Stepwise substitutions in a minibinder against a phosphonate transporter ATP-binding subunit

The target was the ATP-binding component of an ABC superfamily phosphonate transporter from Enterobacterales.

Target sequence: MMNRAQAQNVIIEHAPAVLPKVNYLRLQNKKVLSVKHLYKSYNNHSPVLSDINFDLHAGEMVGVIGRSGAGKSTLLHVLNGTHPATSGEILDYPDVGMPRDVAVLRGRELNRWRSKCGMIFQDFCLVPRLDVLTNVLLGRLSQTSTLKSLFKVFSQEDRARAIDLLEWLNMLPHALQRAENLSGGQMQRVAICRALIQNPSILLADEPVASLDPKNTQRIMRVLSDVSEQGISVIVNLHSIDLVKTYCTRAIGIAKGEIIFDGNPALLTDDILHKLYGDEISQLH

Starting binder: MTKEERKEKRMKEIFPLLVYLLKEHYEEHPMLNDDGEPLTDEEIREDARVVLKYLDKQGYFNN

In silico complex, binder last:
């Protein structure tokens, strides 16, 4: 049986070319994002996010936990700029150049930021009658401001990359099959490919396994973990504490819009879980 | 007009274009429905709604 060091060396040395080339210096705890005093309110109501602070480092696999309505989905949408922050800063730390606050970006610069943030949704959001390959290619729309030639803007380089991603996730045999004929686990693998074709530095997943059976849950969580090991930072909203402890390098617990835990998942005590879930704690696992 | 109303207006305006682009795609890459016929206009509109939903989730219509 291959030990962890041998498996890691094989993965690093033979990492598929389909993922963005990752400077191995990113594995040296490089900061990629810093969230400072982040607030989000809607229509004069109490904040959905209140004073959120954390740093994100390259290749972290961060599990976000908490009750339904605690702010987990809002956090992901504010981070990728789909919903504007009410106040606070979201500092992007590029490989080259000065950090900048993406919370104040607009127009084309905001679109470029969103393209760096791959999004994965519970409902897959695949176009049912389009084939798998074309669904993956739709991820390239994140880099365009016009839809006048929706399917004719994809280069042969884009198609080759989509094929490589599908092969990596064992979906290549289904490339010409309609998305509606896939299982939920297969659909989510296609959705992950669609996010990855953007060449993101951060992958944001909102309950990506909530509708999957246990076998497919393990497959999707392993894929997300493999993505993080290649240097792409992953933030994933989860309900299962076991999944967080098994697959995530870090856990962030949110209650009533506030971070009440940020650290090693092994340190999630029953007291912390009661603060996060209250009477819903019996629904964990 | 509120931000939400502007967003809905943009989505409403782009929808016919999505339908047209999907029709063009399916003419070049024919698909048959469960009845063995070419895709109906409603099936194509259903696909267009999912493209629209995907673009919305990606923030395409935000500012």
């Amino acid at each position: 049986m291959m030990n962890r060091a041998q498996a890691q060396n094989v993965i690093i040395e033979h990492a598929p070319a389909v993922l963005p080339k990752v400077n191995y210096l990113r594995l040296q705890n490089k900061k990629v994002l810093s969230v400072k005093h982040l607030y989000k309110s809607y229509n004069n109501h109490s904040p959905v996010l209140s004073d959120i602070n954390f740093d994100l480092h390259a290749g972290e696999m961060v599990g976000v936990i908490g009750r339904s309505g605690a702010g987990k989905s809002t956090l992901l949408h504010v981070l990728n700029g789909t919903h504007p922050a009410t106040s606070g800063e979201i500092l992007d730390y590029p490989d080259v150049g000065m950090p900048r606050d993406v919370a104040v970006l607009r127009g084309r610069e905001l679109n470029r930021w969103r393209s760096k943030c791959g999004m994965i949704f519970q409902d897959f959001c695949l176009v049912p009658r389009l084939d798998v390959l074309t669904n993956v290619l739709l991820g390239r729309l994140s880099q365009t401001s016009t839809l006048k030639s929706l399917f004719k803007v994809f280069s042969q380089e884009d198609r080759a990359r989509a094929i490589d991603l599908l092969e990596w996730l064992n979906m290549l045999p289904h490339a010409l099959q309609r998305a509606e004929n896939l299982s939920g686990g297969q659909m989510q693998r296609v959705a992950i490919c669609r996010a990855l074709i953007q060449n993101p530095s951060i992958l944001l997943a909102d309950e990506p396994v909530a509708s999957l059976d246990p076998k497919n849950t393990q497959r999707i969580m392993r894929v997300l973990s493999d993505v993080s090991e290649q240097g792409i930072s992953v933030i994933v909203n989860l309900h299962s504490i076991d999944l967080v402890k098994t697959y995530c390098t870090r856990a962030i617990g949110i209650a009533k819009g506030e971070i009440i835990f940020d650290g090693n998942p092994a340190l999630l005590t029953d007291d912390i879980l009661h603060k996060l879930y209250g009477d819903e704690i019996s629904q964990l696992h | 007009m509120t931000k939400e109303e502007r967003k809905e207006k943009r989505m409403k305006e782009i929808f016919p274009l999505l339908v047209y682009l999907l029709k063009e795609h399916y003419e070049e890459h024919p698909m048959l429905n469960d009845d063995g016929e070419p895709l109906t206009d409603e099936e194509i509109r259903e696909d267009a709604r999912v493209v629209l939903k995907y673009l919305d989730k990606q923030g395409y219509f935000n500012n």

All structures and outcomes here were predicted by a model, and none was verified by measurement.

Step 1 was L22E/V50N/Q58Y. Binder L22, in helix 1, lay against target L130 and F151. In helix 2, V50 covered target C125, V127 and P128, while Q58 only grazed the target. The flag on this variant was a possible large affinity loss. The model could not place it reliably, so there were no new contacts to read. Making two hydrophobic contact residues polar was a plausible cause, though no substitution was isolated.

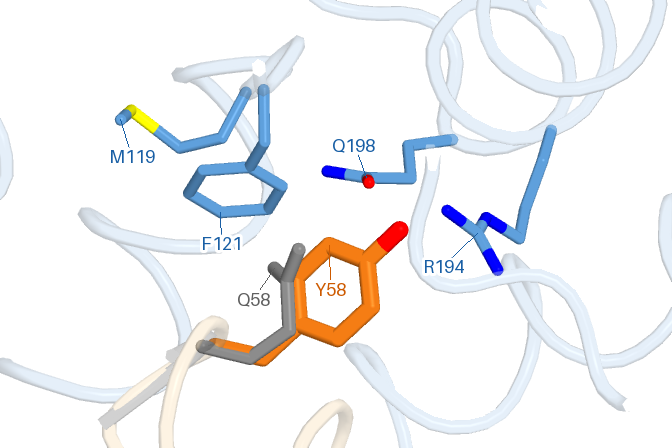
Q58Y, laid onto the earlier design's pose near target M119, F121, R194 and Q198, with the old side chain gray, the new one orange and target residues blue. These views use one predicted model apiece and draw its polar contacts as dashes; the discussion ignores those that don't recur across predictions.

Step 2 applied I14A/L55V/Q58Y to the starting design, still the parent. Binder I14, in helix 1, rested on target L147, and L55, in helix 2, brushed target L141 and L147. This combination didn't appreciably move predicted binding. A14 kept only a faint contact, while Y58 packed against target M119 and Q198 and hydrogen-bonded with both and with R114. The gains may have offset the loss.

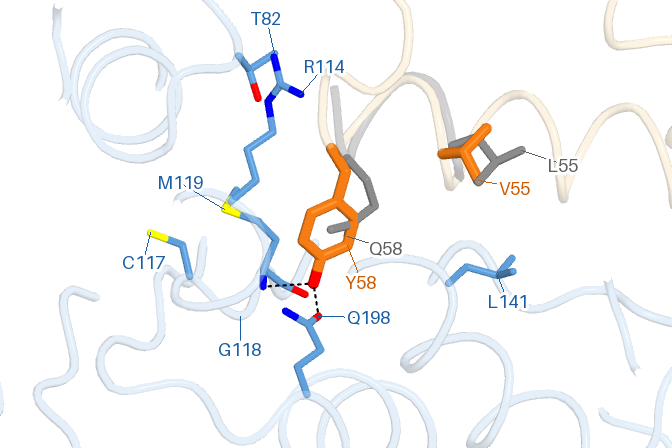
Q58Y and L55V among target R114, M119, L141 and Q198.

Step 3 was E43D, in helix 2, where the glutamate leaned on target R129 and made a backbone hydrogen bond to it. With E43D in place, predicted binding was about the same as the parent's. D43 kept both contacts and added a salt bridge to that arginine, perhaps worth little because water competes for charged groups.

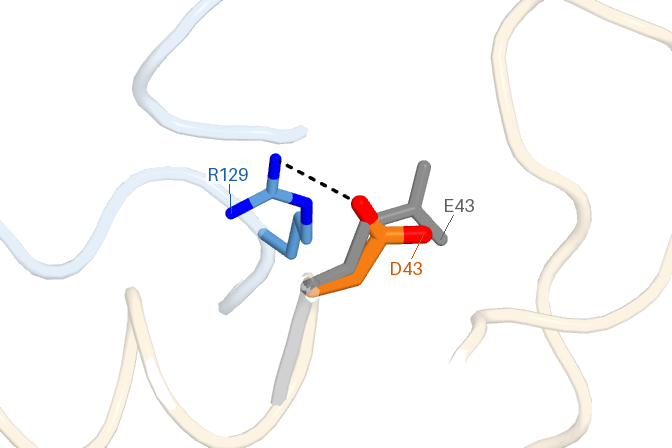
E43D beside target R129.

Step 4 was E28K/Y54W/K57N. Binder E28, in helix 1, formed a salt bridge with target K152. In helix 2, Y54 sat against target L138 and R194, and K57 touched target F121 and paired with D123. The variant's modelled interaction lost strength against the parent. Both salt bridges disappeared, W54 traded target L138 for C125, and binder Y60 let go of target S145. Charge repulsion at position 28 or the larger ring at 54 could have contributed, but the effects could not be separated.

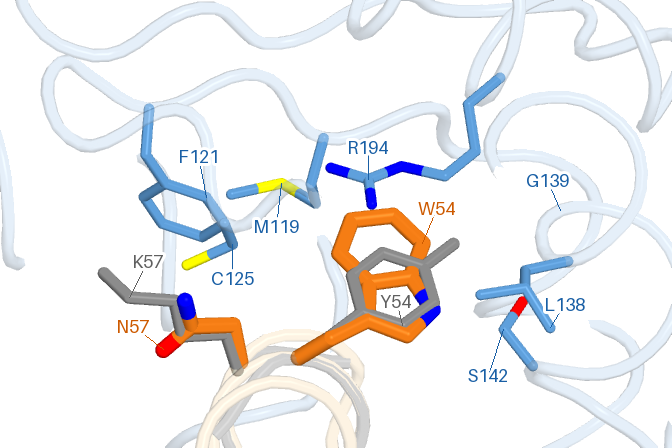
Y54W and K57N with target F121, C125, L138 and R194.

Step 5 was L32E, in the loop between the binder's helices, where the leucine's backbone hydrogen-bonded to target R178. The prediction flagged a possible no-op for affinity. E32 made the same bond, presumably because a main-chain contact depends little on the side chain.

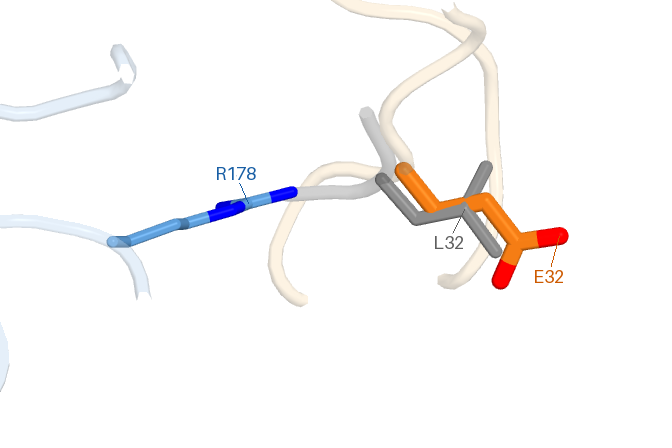
L32E beside target R178.

Step 6 was Q58L. The helix 2 glutamine had made only glancing contact with target R114, M119, F121 and Q198. Q58L was worth a look, because it improved predicted binding, and it became the parent. L58 settled against target S142, and binder Y54 and K57 both gained packing on target C125. A nonpolar side chain probably suited this spot better than an amide with no steady hydrogen-bond partner.

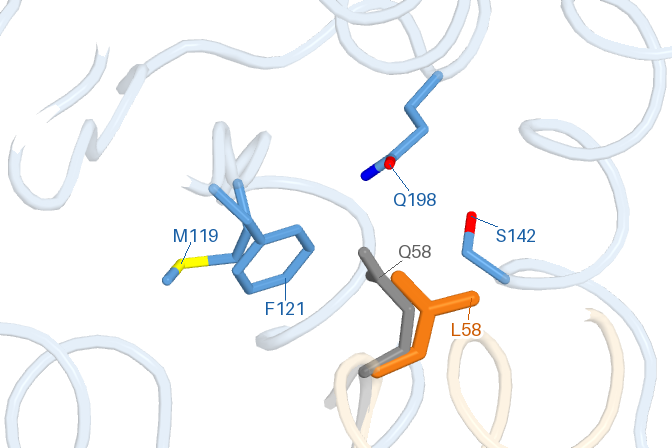
Q58L with target M119, F121, S142 and Q198.

Step 7 was L22Y, replacing the leucine that met target L130 and F151. With L22Y in place, computed binding was far weaker than the parent's. Y22 still reached both residues, but binder Y26 lost target L130, binder M31 lost target R178, and binder E43 lost its hydrogen bond to target R129. The bulkier ring may have nudged the neighboring interface out of position.

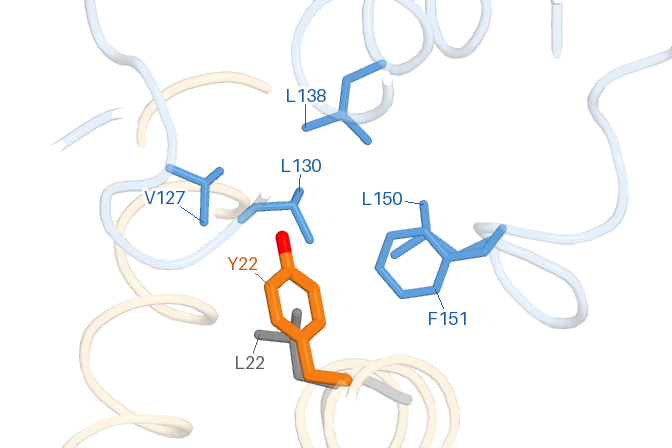
L22Y among target V127, L130, L138, L150 and F151.

Step 8 was L22N/H25Y/E28D, all in helix 1. Binder L22 and H25 both touched target F151, and E28 paired with target K152. The predicted interaction lost a great deal of strength against the parent, and no dependable bound arrangement emerged. A polar asparagine facing a hydrophobic patch was a reasonable suspect, although the other two substitutions could have shared the blame.

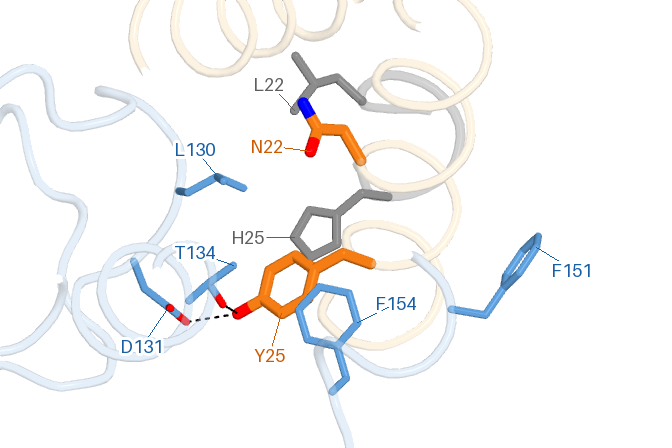
H25Y and L22N near target L130, D131, T134 and F151.

Step 9 was L32D/E46V/D47W. The backbone of binder L32 bonded to target R178. In helix 2, E46 and D47 both formed salt bridges with target R129, and D47 also lay against target V127. The flag here was a possible large affinity loss. The binder's placement was too uncertain to interpret, but removing both acids beside the arginine while inserting a bulky indole was likely costly.

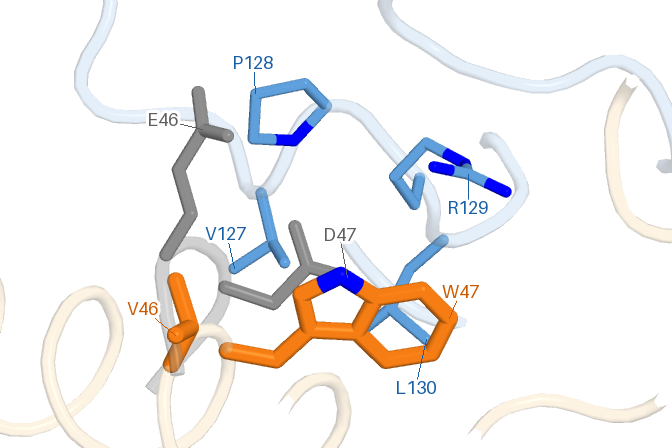
D47W and E46V near target V127, P128, R129 and L130.

Step 10 was L22E alone, again at the leucine facing target L130 and F151. It severely impaired predicted binding. E22 kept target L130 but lost F151, as did binder H25. Binder E24 lost its salt bridge to target K152, and binder V50 left target C125. New contacts from binder H25, Y54 and L58 did not compensate. The likely problem was the cost of stripping water from a carboxylate in a nonpolar site, which could also have accounted for step 1.

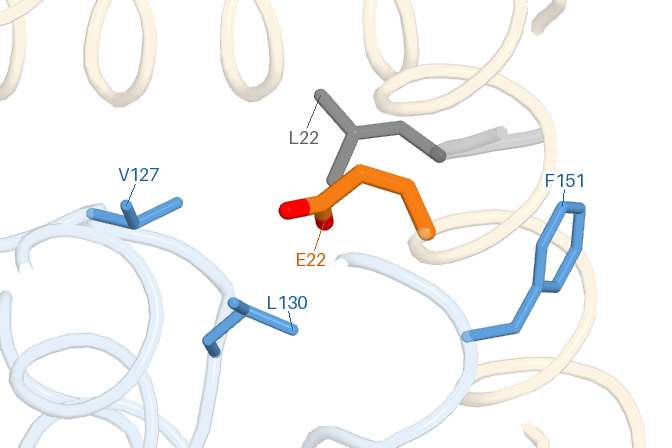
L22E with target V127, L130 and F151.

Step 11 was L21E/E46D/L58I. Binder L21, in helix 1, rested on target K148 and L150, E46 paired with target R129, and L58 touched target S142. With these in place, predicted binding was stronger than the parent's, and all three were carried forward. E21 hydrogen-bonded to the backbone of target S149 and L150 and packed against both and F151. I58 reached target F121 as well as S142, while D46 barely met target R129. Backbone NH groups in a loop can be good partners for a carboxylate, which may explain why glutamate was accommodated at 21 but not 22. Still, no substitution could be credited alone.

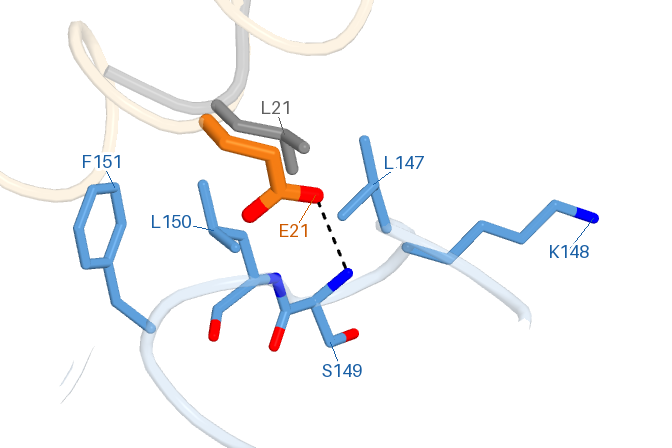
L21E beside the target stretch from L147 to F151.

Step 12 was K57E, at the helix 2 lysine that touched target F121 and paired with D123. The variant's modelled interaction roughly kept the strength of the new parent. E57 lost the salt bridge but stayed on target F121, while binder I58 slipped off that ring and binder Y60 regained a hydrogen bond to the target S145 backbone. Either the ion pair mattered little or the changes balanced.

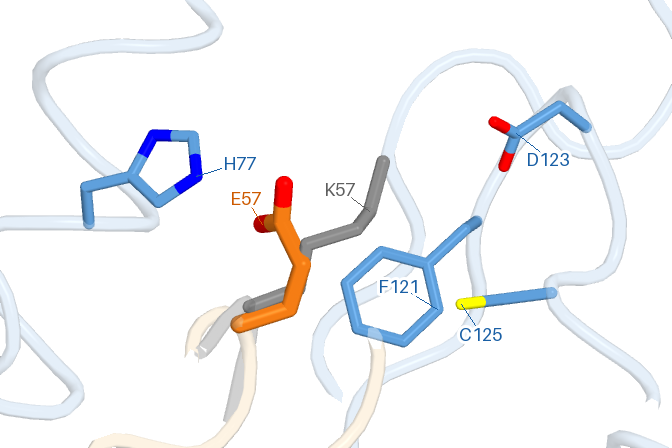
K57E with target H77, F121, D123 and C125.

Step 13 was L18I, at a helix 1 leucine that only skimmed target L147 and L150. It was flagged as a possible no-op for affinity. I18 made no consistent target contact, binder E21 lost its hydrogen bond to target S149, and binder L55 came off target L147. Position 18 was probably peripheral enough to tolerate a conservative swap.

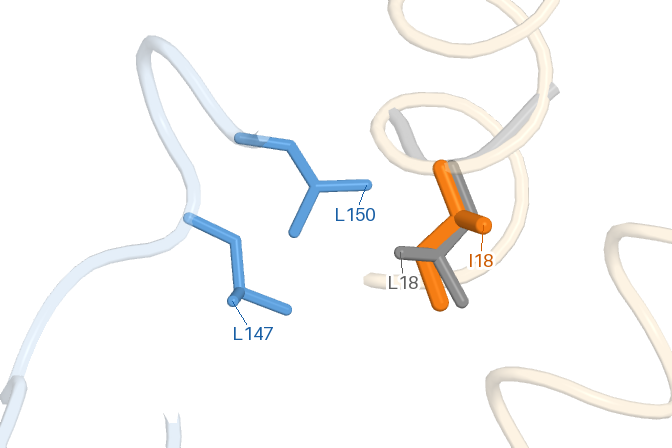
L18I near target L147 and L150.

Step 14 was E21L/Y26W/K53R. Binder E21 held the backbone of target S149 and L150, Y26 in helix 1 lay on target R129 and L130, and K53 in helix 2 paired with target D123 and touched C125. The combination greatly impaired predicted binding. L21 kept only target F151, W26 exchanged target L130 for R178, and R53 lost the salt bridge. Binder H25 gained contacts with target D131 and T134, which did not make up the difference. Since earlier parents had tolerated leucine at 21, the other two substitutions probably contributed.

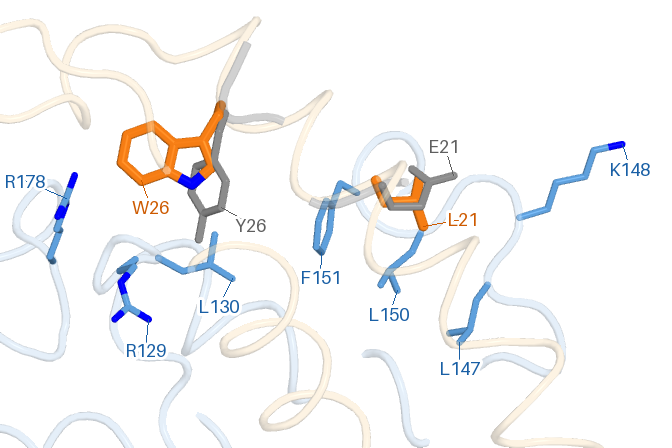
E21L and Y26W with target R129, L130, L150, F151 and R178.

The best design overall came from step 11. It differed from the start by L21E/E46D/Q58I and was predicted to bind better, with a confidently modelled interface.

Final binder: MTKEERKEKRMKEIFPLLVYELKEHYEEHPMLNDDGEPLTDEEIRDDARVVLKYLDKIGYFNN

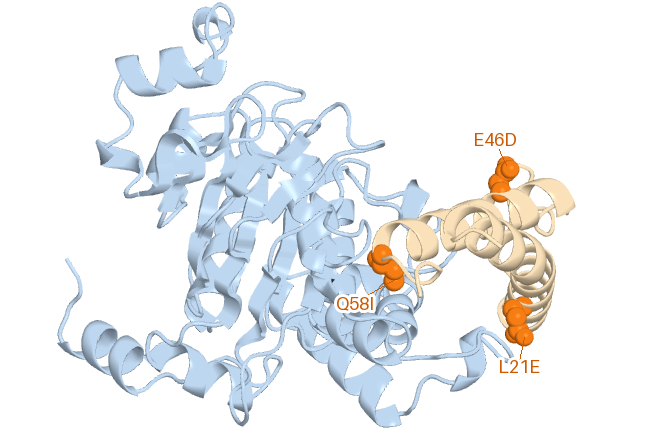
The whole final complex, with the target pale blue, the binder pale orange and the side chains that differ from the start as orange spheres.

For this target, the predictions most clearly favored leucine at binder position 22, against target L130 and F151. They also favored an aliphatic residue at 58, leucine or isoleucine, near target S142 and F121. Glutamate at 21, reaching the target's loop backbone, belonged to the best combination but was never tested alone. The best design also retained binder Y26 and D47 around target R129, V50 on target C125, V127 and P128, Y54 on target L138 and R194, and E28 and K53 paired with target K152 and D123, respectively. Those positions changed only in groups, all unfavorable, so keeping them is a cautious inference.

The model tolerated binder L18I, L32E, E43D and K57E, and an extra salt bridge was no guarantee of better predicted binding. It argued against glutamate or a bulky tyrosine at 22 and, less certainly, against tryptophan at 26, 47 or 54, a polar residue at 50, or removing both the 46 and 47 acids beside target R129.